# Designing a minibinder against a GCN5-related N-acetyltransferase

An arginine on one helix of this Burkholderiaceae GCN5-related N-acetyltransferase offers a binder three things at once: positive charge, hydrogen-bond donors and a long side chain to lie against. Our binder has 70 residues, and everything said here about its structure and binding is computed, not measured.

The target: MDAAADVVTIRPFERADTAAVLAVWRDAFPNYSAAGAPPHRDPLRSIELKFATQPELFFVAICGGRLVGTLMAGFDGHRGWLYSFGVANDARRLGIGRALLDHAERALATLGCLKINLQVLPGNDDACRFYAALGYRVEERITFGKALPAA

The starting binder: MLQINIIFKNVKTPEDIKAAEKEAKKILKKTLKEMGYDEDTPYELDAFDSDGGKGYSFQFTLYNPKKVEQ

A model of the two together, with the target as the first chain:
Amino acid sequence: MDAAADVVTIRPFERADTAAVLAVWRDAFPNYSAAGAPPHRDPLRSIELKFATQPELFFVAICGGRLVGTLMAGFDGHRGWLYSFGVANDARRLGIGRALLDHAERALATLGCLKINLQVLPGNDDACRFYAALGYRVEERITFGKALPAA
Amino acid sequence: MLQINIIFKNVKTPEDIKAAEKEAKKILKKTLKEMGYDEDTPYELDAFDSDGGKGYSFQFTLYNPKKVEQ
């Protein structure tokens, strides 16, 4: 039995994964590769900041020896958060997204997290269906954001 | 603390589970070594059906992982 072809490994990110993570994000999030991204959306800065703050909650999925997915989880002491969640297009339908989400939920639960929030851009119907199928519900909130100066 | 989940598909029989567990422990050691940790780091293992029965998971929790010099 060729177990490697049927195996998904979810583990924390390591610095050697950086190029592969960026490749997944470019494939899954076209706007991440756009020139002129503001500092708070800079992919390399996002990786460095997550690694510097909660590296144990930065997950990658390996299938067939290739990094095919990412998910960053965050726990702010009150709520869990999911972001930078992407799966390579040619690895969809292999259950990678659900595997990453299940893993992140278990990791957050271990920290005592009782509720998880996330944001989906308007028009991303695929993401909405994915989360709804996994028990997430749309919540009515007014959300405010403010960009801070780059250090 | 590290959490590493190794997920197999097409695990149907008790014999499949035993074979998958052996393979999961090999993958764990390789993964730890690649990450720069002691591959013999003690762990707690949880094994369970996942993905609605389409997968079988071996979740390793390592409470005191130690980086080794590389």

That arginine is Arg106, on a helix with Asp102 and His103. Nearby runs an exposed target strand, Val8 to Pro12. The binder's first strand pairs with it, its second and third strands meet Arg106, and its helix covers the target's Arg11.

A script chooses the edits. Each mutant is built on the best design so far, the incumbent, and compared with it.

## The sheet against the target helix

What is the verdict on Gln3Thr/Phe48Tyr: help, hindrance or neither? A predicted help. On the binder's first strand, Thr3 keeps glutamine's backbone hydrogen bond to His103 and adds a side-chain bond. On the second, Tyr48 still lies against Arg106, and its hydroxyl allows hydrogen bonds to Asp102 and Arg106 that phenylalanine cannot make. Either edit could be responsible, and both pass into the new incumbent.

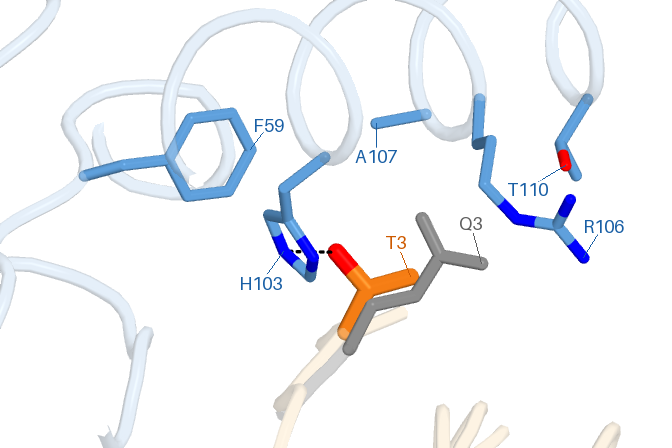
Gln3Thr near the target's His103, Arg106 and Ala107, with the old side chain gray, the new one orange and target residues blue. Dashes in these pictures mark polar contacts in a single prediction; only those that persist from model to model count as bonds in the text.

Is Asp46Ile/Asp51Asn bad news for binding? No, the prediction is neutral, and the incumbent stays. Asp46 on the second strand gives up its salt bridge to Arg106, and Asp51 in a loop gives up its bridge to Arg98. Neither seems essential, perhaps because water competes for such charge pairs.

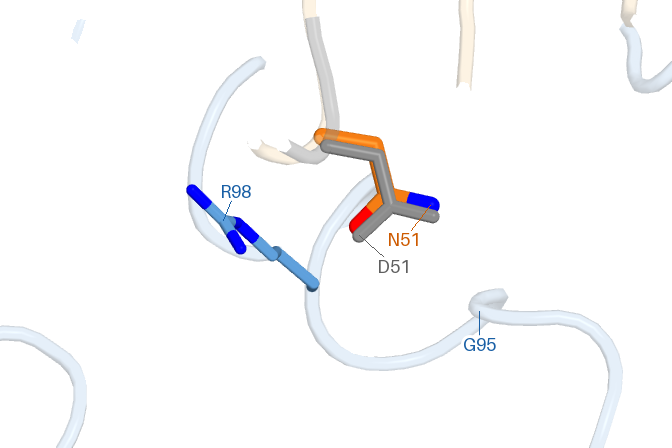
Asp51Asn beside the target's Gly95 and Arg98.

Is Asn5Ala/Asp46Trp harmful or helpful? Neither, in the model. Ala5 preserves the backbone pairing with target Ile10 and still rests on His103; strand pairing needs no particular side chain. Trp46, for all its size, finds no steady contact to replace the salt bridge.

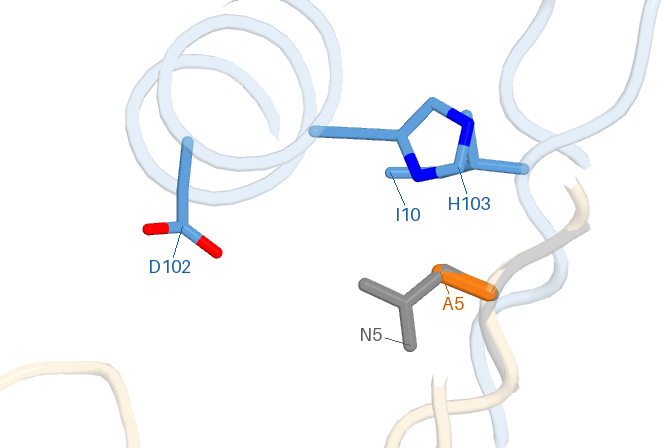
Asn5Ala among the target's Ile10, Asp102 and His103.

How does Met1Ile/Gln59Asn affect affinity? There is no discernible predicted effect. At the binder's tip, isoleucine only grazes Thr110, where methionine packed. On the third strand, the shorter Asn59 loses glutamine's hydrogen bond and packing with Arg106. Both contacts appear dispensable here.

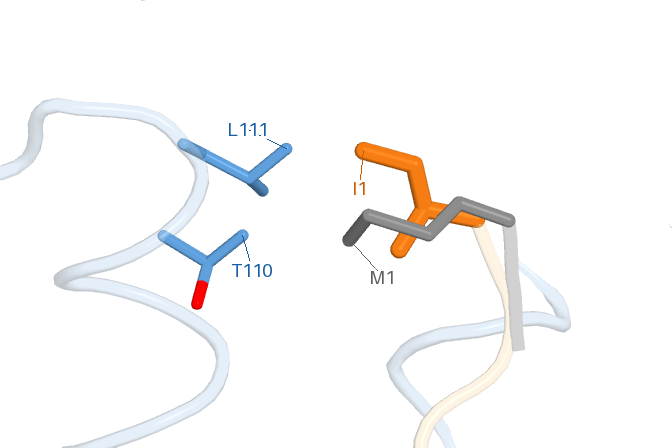
Met1Ile next to the target's Thr110 and Leu111.

## The target strand and its flanks

Does Thr31Val/Glu39Ser damage the interface? No, binding is expected to hold. Valine, nearly threonine's shape, leans on target Arg11 from the binder's helix as before, so the hydroxyl seems unnecessary. Loop position 39 has no steady contact either way. The salt bridge from binder Lys67 to target Glu14 also disappears, at no apparent cost.

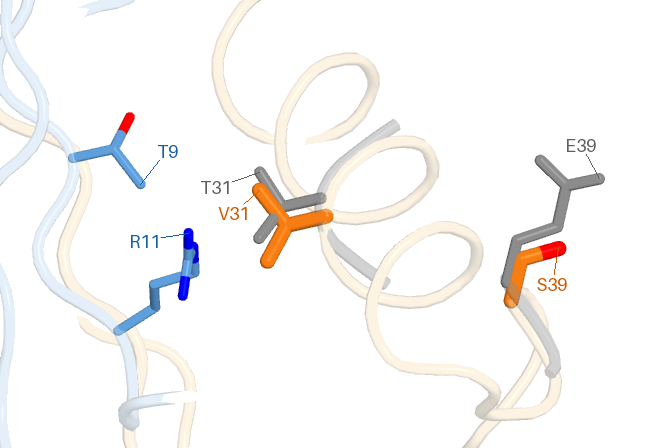
Thr31Val/Glu39Ser, with the target's Thr9 and Arg11.

Where does Ile7Met/Tyr48Asp land? It is a predicted hindrance. Met7 keeps the backbone pairing with target Val8, but its side chain packs on Ala99 instead of Val8. Asp48 gains a salt bridge to Arg106 while surrendering the ring's packing and the bond to Asp102. Charge may be a poor substitute for that ring, though this pair cannot settle it.

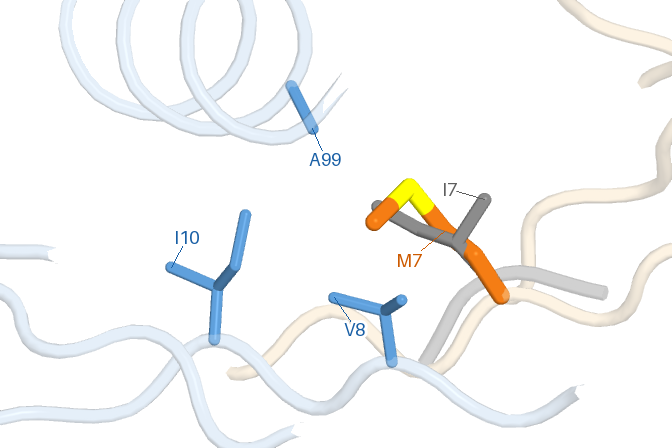
Ile7Met among the target's Val8, Ile10 and Ala99.

Does Met35Trp/Lys67Asn spell trouble? Yes, predicted binding suffers badly. From the binder's helix, Met35 spans the target's Arg11, Pro12 and Glu14. Tryptophan adds a hydrogen bond to Glu14 but leaves Arg11, as does binder Thr31. Asn67 drops the Glu14 salt bridge, but that loss has been tolerated before, making the bulky ring the likelier culprit.

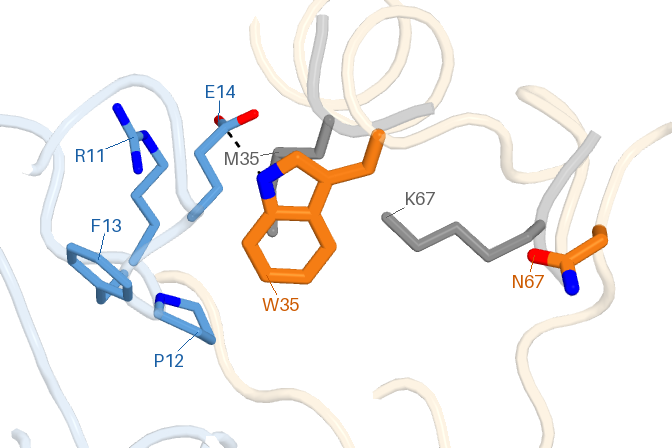
Met35Trp/Lys67Asn, with the target's Arg11, Pro12 and Glu14.

Does Thr3Glu/Met35Ile help or harm the complex? The model says it harms it greatly. Glu3 loses threonine's hydrogen bonds to His103, and binder Asn5 and Tyr48 let go of His103 and Asp102 respectively. Ile35 keeps target Arg11 and Glu14 but misses Pro12. A long, charged residue at position 3 may unsettle the contact with the target helix, although isoleucine could share the blame.

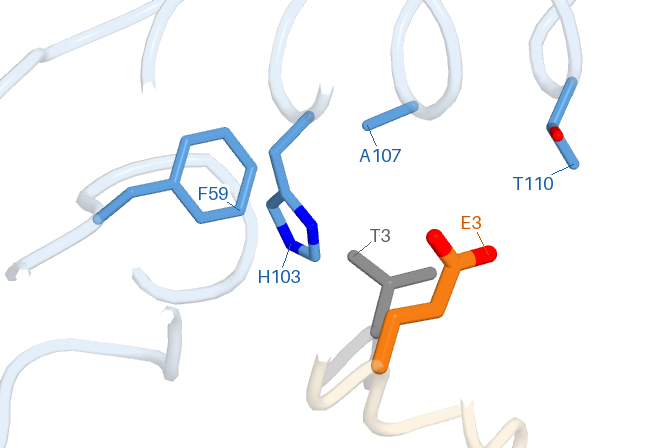
Thr3Glu near the target's His103, Ala107 and Thr110.

## Around the two arginines

What does Tyr48Leu/Gln59Glu do to affinity? Predicted affinity falls. Leu48 still packs on Arg106 but cannot hydrogen-bond to it or to Asp102. Glu59 turns a hydrogen bond with Arg106 into a salt bridge. Again, a new charge pair fails to rescue a mutant lacking the tyrosine.

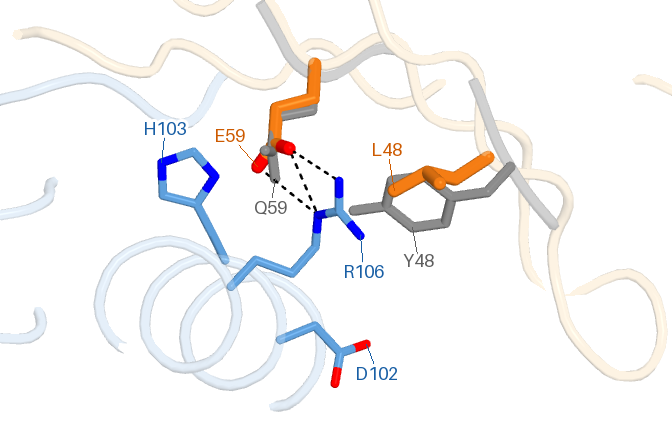
Tyr48Leu/Gln59Glu facing the target's Asp102, His103 and Arg106.

Would Met35Leu/Gly52Ala weaken the interface? No, modelled binding holds. Leu35 keeps target Pro12 and Glu14 while releasing Arg11, and loop position 52 only brushes Arg98 before and after. So losing position 35's contact with Arg11 cannot alone explain the tryptophan result; leucine may simply fit methionine's space better.

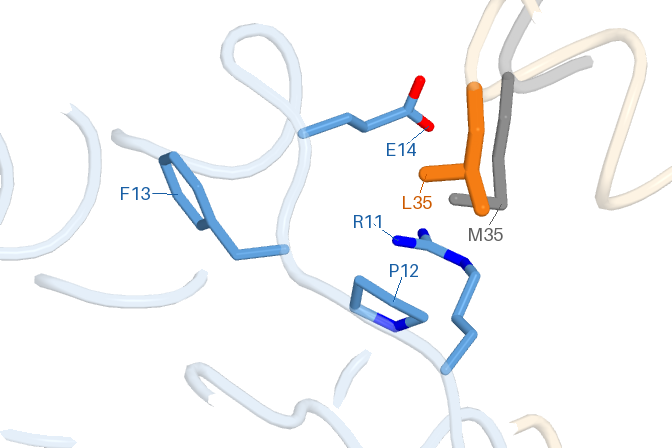
Met35Leu beside the target's Arg11, Pro12 and Glu14.

What is the call on Met1Lys/Thr31Tyr? A large predicted hindrance. Lys1 scarcely reaches Thr110. Tyr31 stays on target Arg11 and adds a hydrogen bond to Glu14, yet binder Thr3 loses its hydrogen bonds to His103. Perhaps a big ring where threonine and valine fit shifts the whole binder, but the lysine is not ruled out.

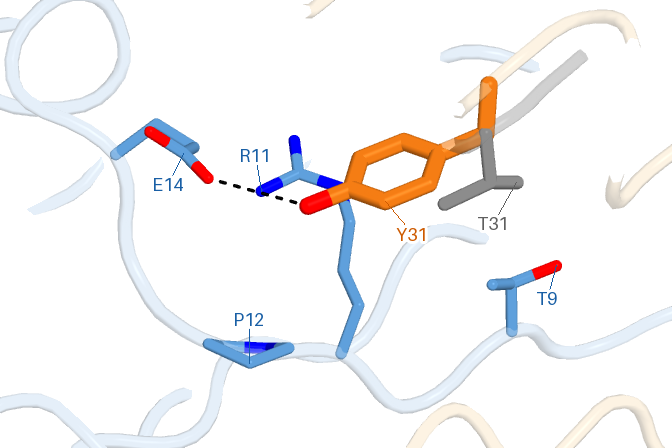
Thr31Tyr among the target's Arg11, Pro12 and Glu14.

Is Leu2Glu/Tyr48Asp a setback? Yes, computed binding suffers. Glu2, on the first strand, touches target Pro12 just as leucine does. Asp48 again trades tyrosine's packing and hydrogen bonds for a salt bridge to Arg106. Every mutant that removes Tyr48 has fared worse, which suggests it matters, though it is never changed alone.

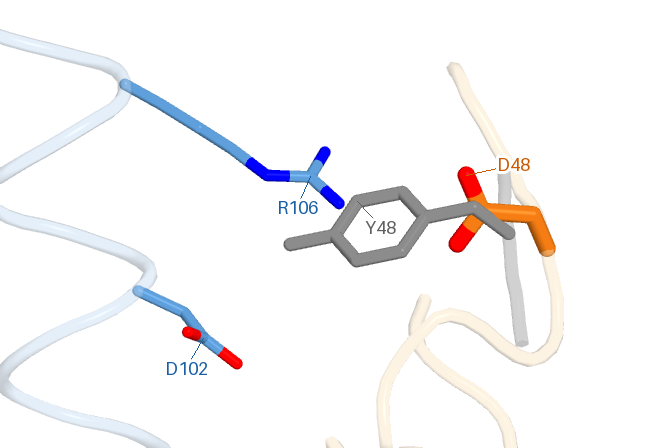
Tyr48Asp facing the target's Asp102 and Arg106.

## Along the binder's first strand

Is Ile4Val/Asp46Asn helpful or harmful? Roughly neutral, by prediction. The smaller Val4 merely brushes target Arg11, and Asn46 gives up the Arg106 salt bridge. Even binder Thr3's backbone bond to His103 goes without evident penalty. Valine shares isoleucine's strand-friendly branching, which may be enough here.

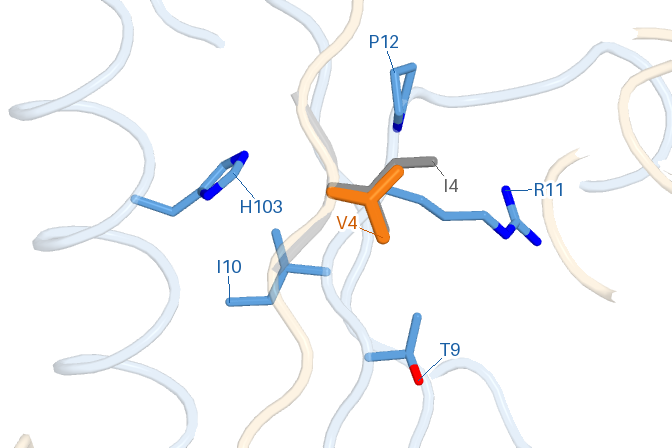
Ile4Val beside the target's Thr9, Arg11 and Pro12.

How does affinity respond to Thr3Gly/Lys67Leu? It is predicted to decrease. Gly3 loses the hydrogen bonds to His103, and binder Met1 comes off Thr110. Leu67 cannot bridge to target Glu14, but that bridge has looked optional. Suspicion therefore falls on glycine, which has no hydroxyl and tends to loosen strands.

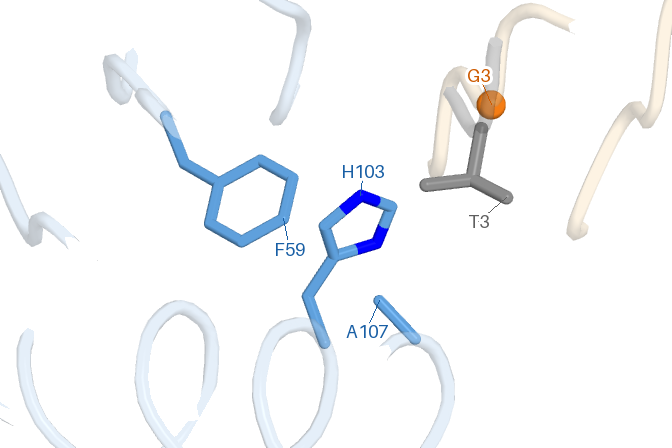
Thr3Gly near the target's His103 and Ala107.

Does Asn5Asp/Gln59His hurt the interface? No, binding is expected to benefit. Asp5 keeps the pairing with target Ile10 and the packing on His103, and adds a hydrogen bond to that histidine despite sitting near the like-charged Asp102. His59 packs on Arg106 without glutamine's hydrogen bond. The extra bond to His103 is a plausible cause, but the edits are inseparable here, and both enter the new incumbent.

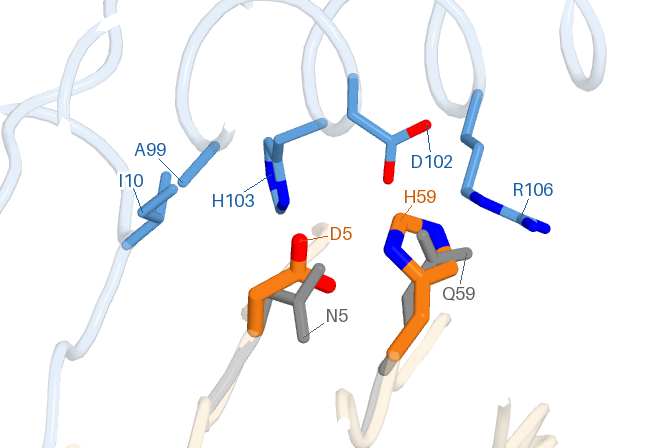
Asn5Asp/Gln59His with the target's Ile10, Asp102, His103 and Arg106.

Is Asp16Glu/Asp46Asn a help or a hindrance? Neither, really, in the model. Position 16 on the binder's helix goes from grazing target Met1 to no steady contact, and Asn46 again forfeits the Arg106 salt bridge. Binder Tyr48 also loses its bond to Asp102, so that bond alone probably does not explain tyrosine's value.

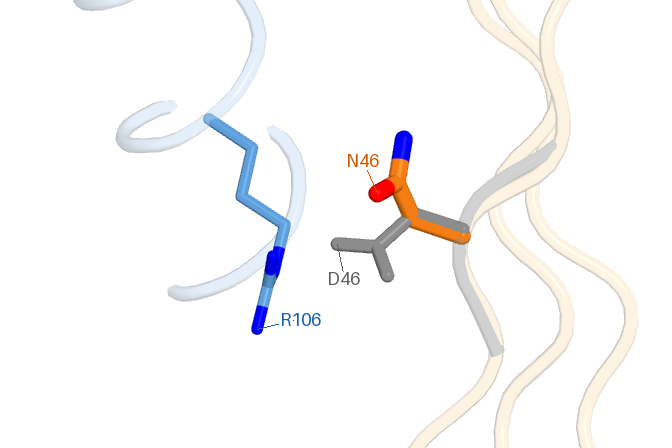
Asp46Asn near the target's Arg106.

Is Leu2His/Ile6Met bad news? Yes, predicted binding drops sharply. His2 packs on target Pro12, which leucine only grazes in this incumbent, and Met6 rests on target Thr9 as isoleucine does. Binder Met1 slips off Leu111, and Tyr48 off Asp102. These modest contact changes do not explain so large a fall.

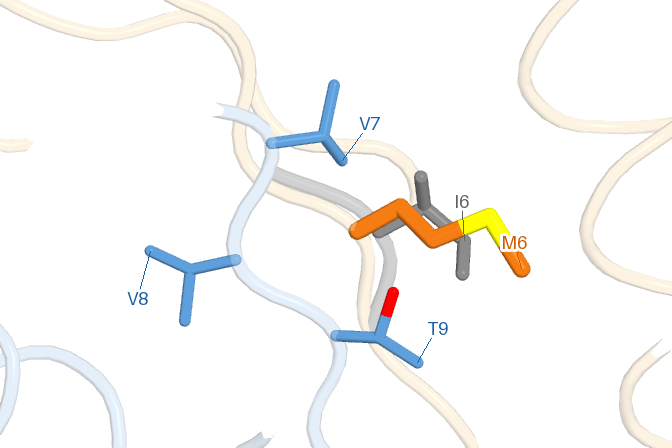
Ile6Met beside the target's Val7, Val8 and Thr9.

Does Ile4Met/His59Lys harm or help? It is predicted to harm. Met4 adds target Thr9 to its Arg11 contact, and Lys59 still packs on Arg106, though now positive against positive. Meanwhile binder Thr3 loses its backbone bond to His103, Asp5 its bond to His103, and Lys9 its bond to Leu94's backbone. Charge repulsion or the loss of isoleucine's branching could be responsible.

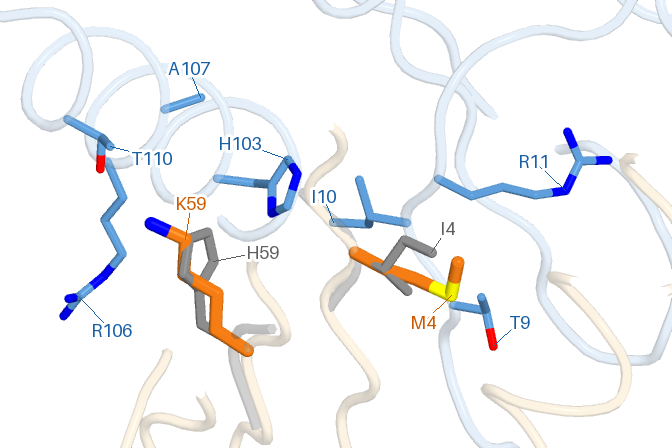
Ile4Met/His59Lys with the target's Thr9, Arg11, His103 and Arg106.

What effect does Met1Ser/Ile4His have on affinity? A predicted decrease. Ser1 abandons methionine's packing on Thr110 and Leu111. His4 touches both Arg11 and Pro12 of the target, but binder Thr31 leaves Arg11. Both edits replace hydrophobic side chains with polar ones, and either might carry the cost.

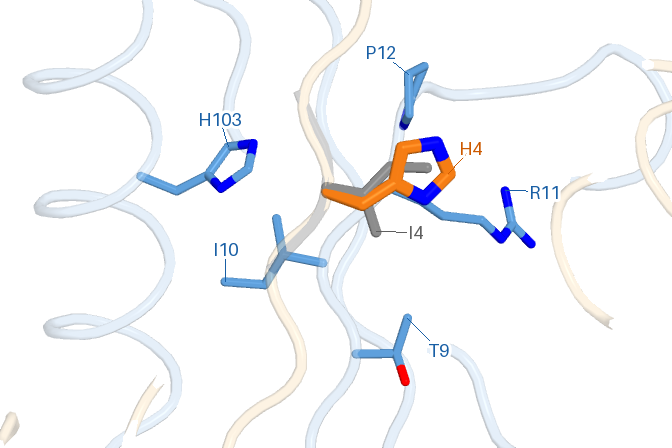
Ile4His beside the target's Thr9, Arg11 and Pro12.

## The interface as a whole

The best design combines Gln3Thr/Asn5Asp/Phe48Tyr/Gln59His. It is predicted to bind better than the start, with a confidently modelled interface.

Its sequence: MLTIDIIFKNVKTPEDIKAAEKEAKKILKKTLKEMGYDEDTPYELDAYDSDGGKGYSFHFTLYNPKKVEQ

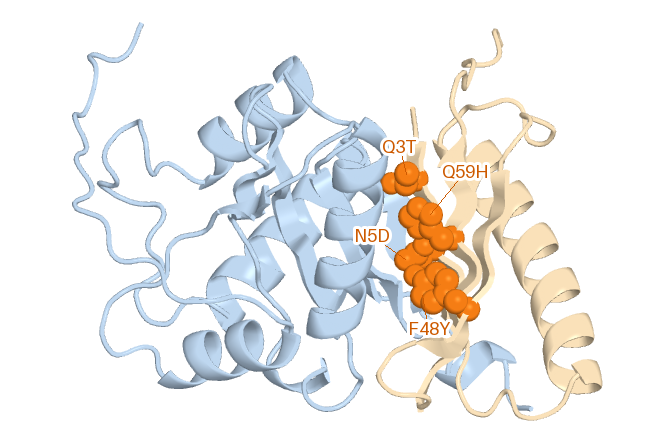
The final complex, with the target pale blue, the binder pale orange and side chains that differ from the start as orange spheres.

The predictions favor a binder strand that pairs through positions 5 and 7 with the target's Ile10 and Val8. Along it, they favor short hydrogen-bonding residues facing His103, namely Thr3 and Asp5, and branched hydrophobic ones at 4, 6 and 7. Position 1 does best when hydrophobic, near Thr110 and Leu111.

At Arg106, they favor Tyr48, which both packs and hydrogen-bonds, with His59 alongside. Over the target's Arg11 and Pro12, modest side chains suit the binder's helix: threonine or valine at 31, methionine or leucine at 35.

Because the edits come in pairs, individual preferences remain inferences. Still, the predictions argue against large rings at 31 or 35, glycine or glutamate at 3, lysine at 59, and trading Tyr48 for a charge pair. Salt bridges from binder positions 46, 51 and 67 look optional; close fit and hydrogen bonding around His103 and Arg106 appear to matter more.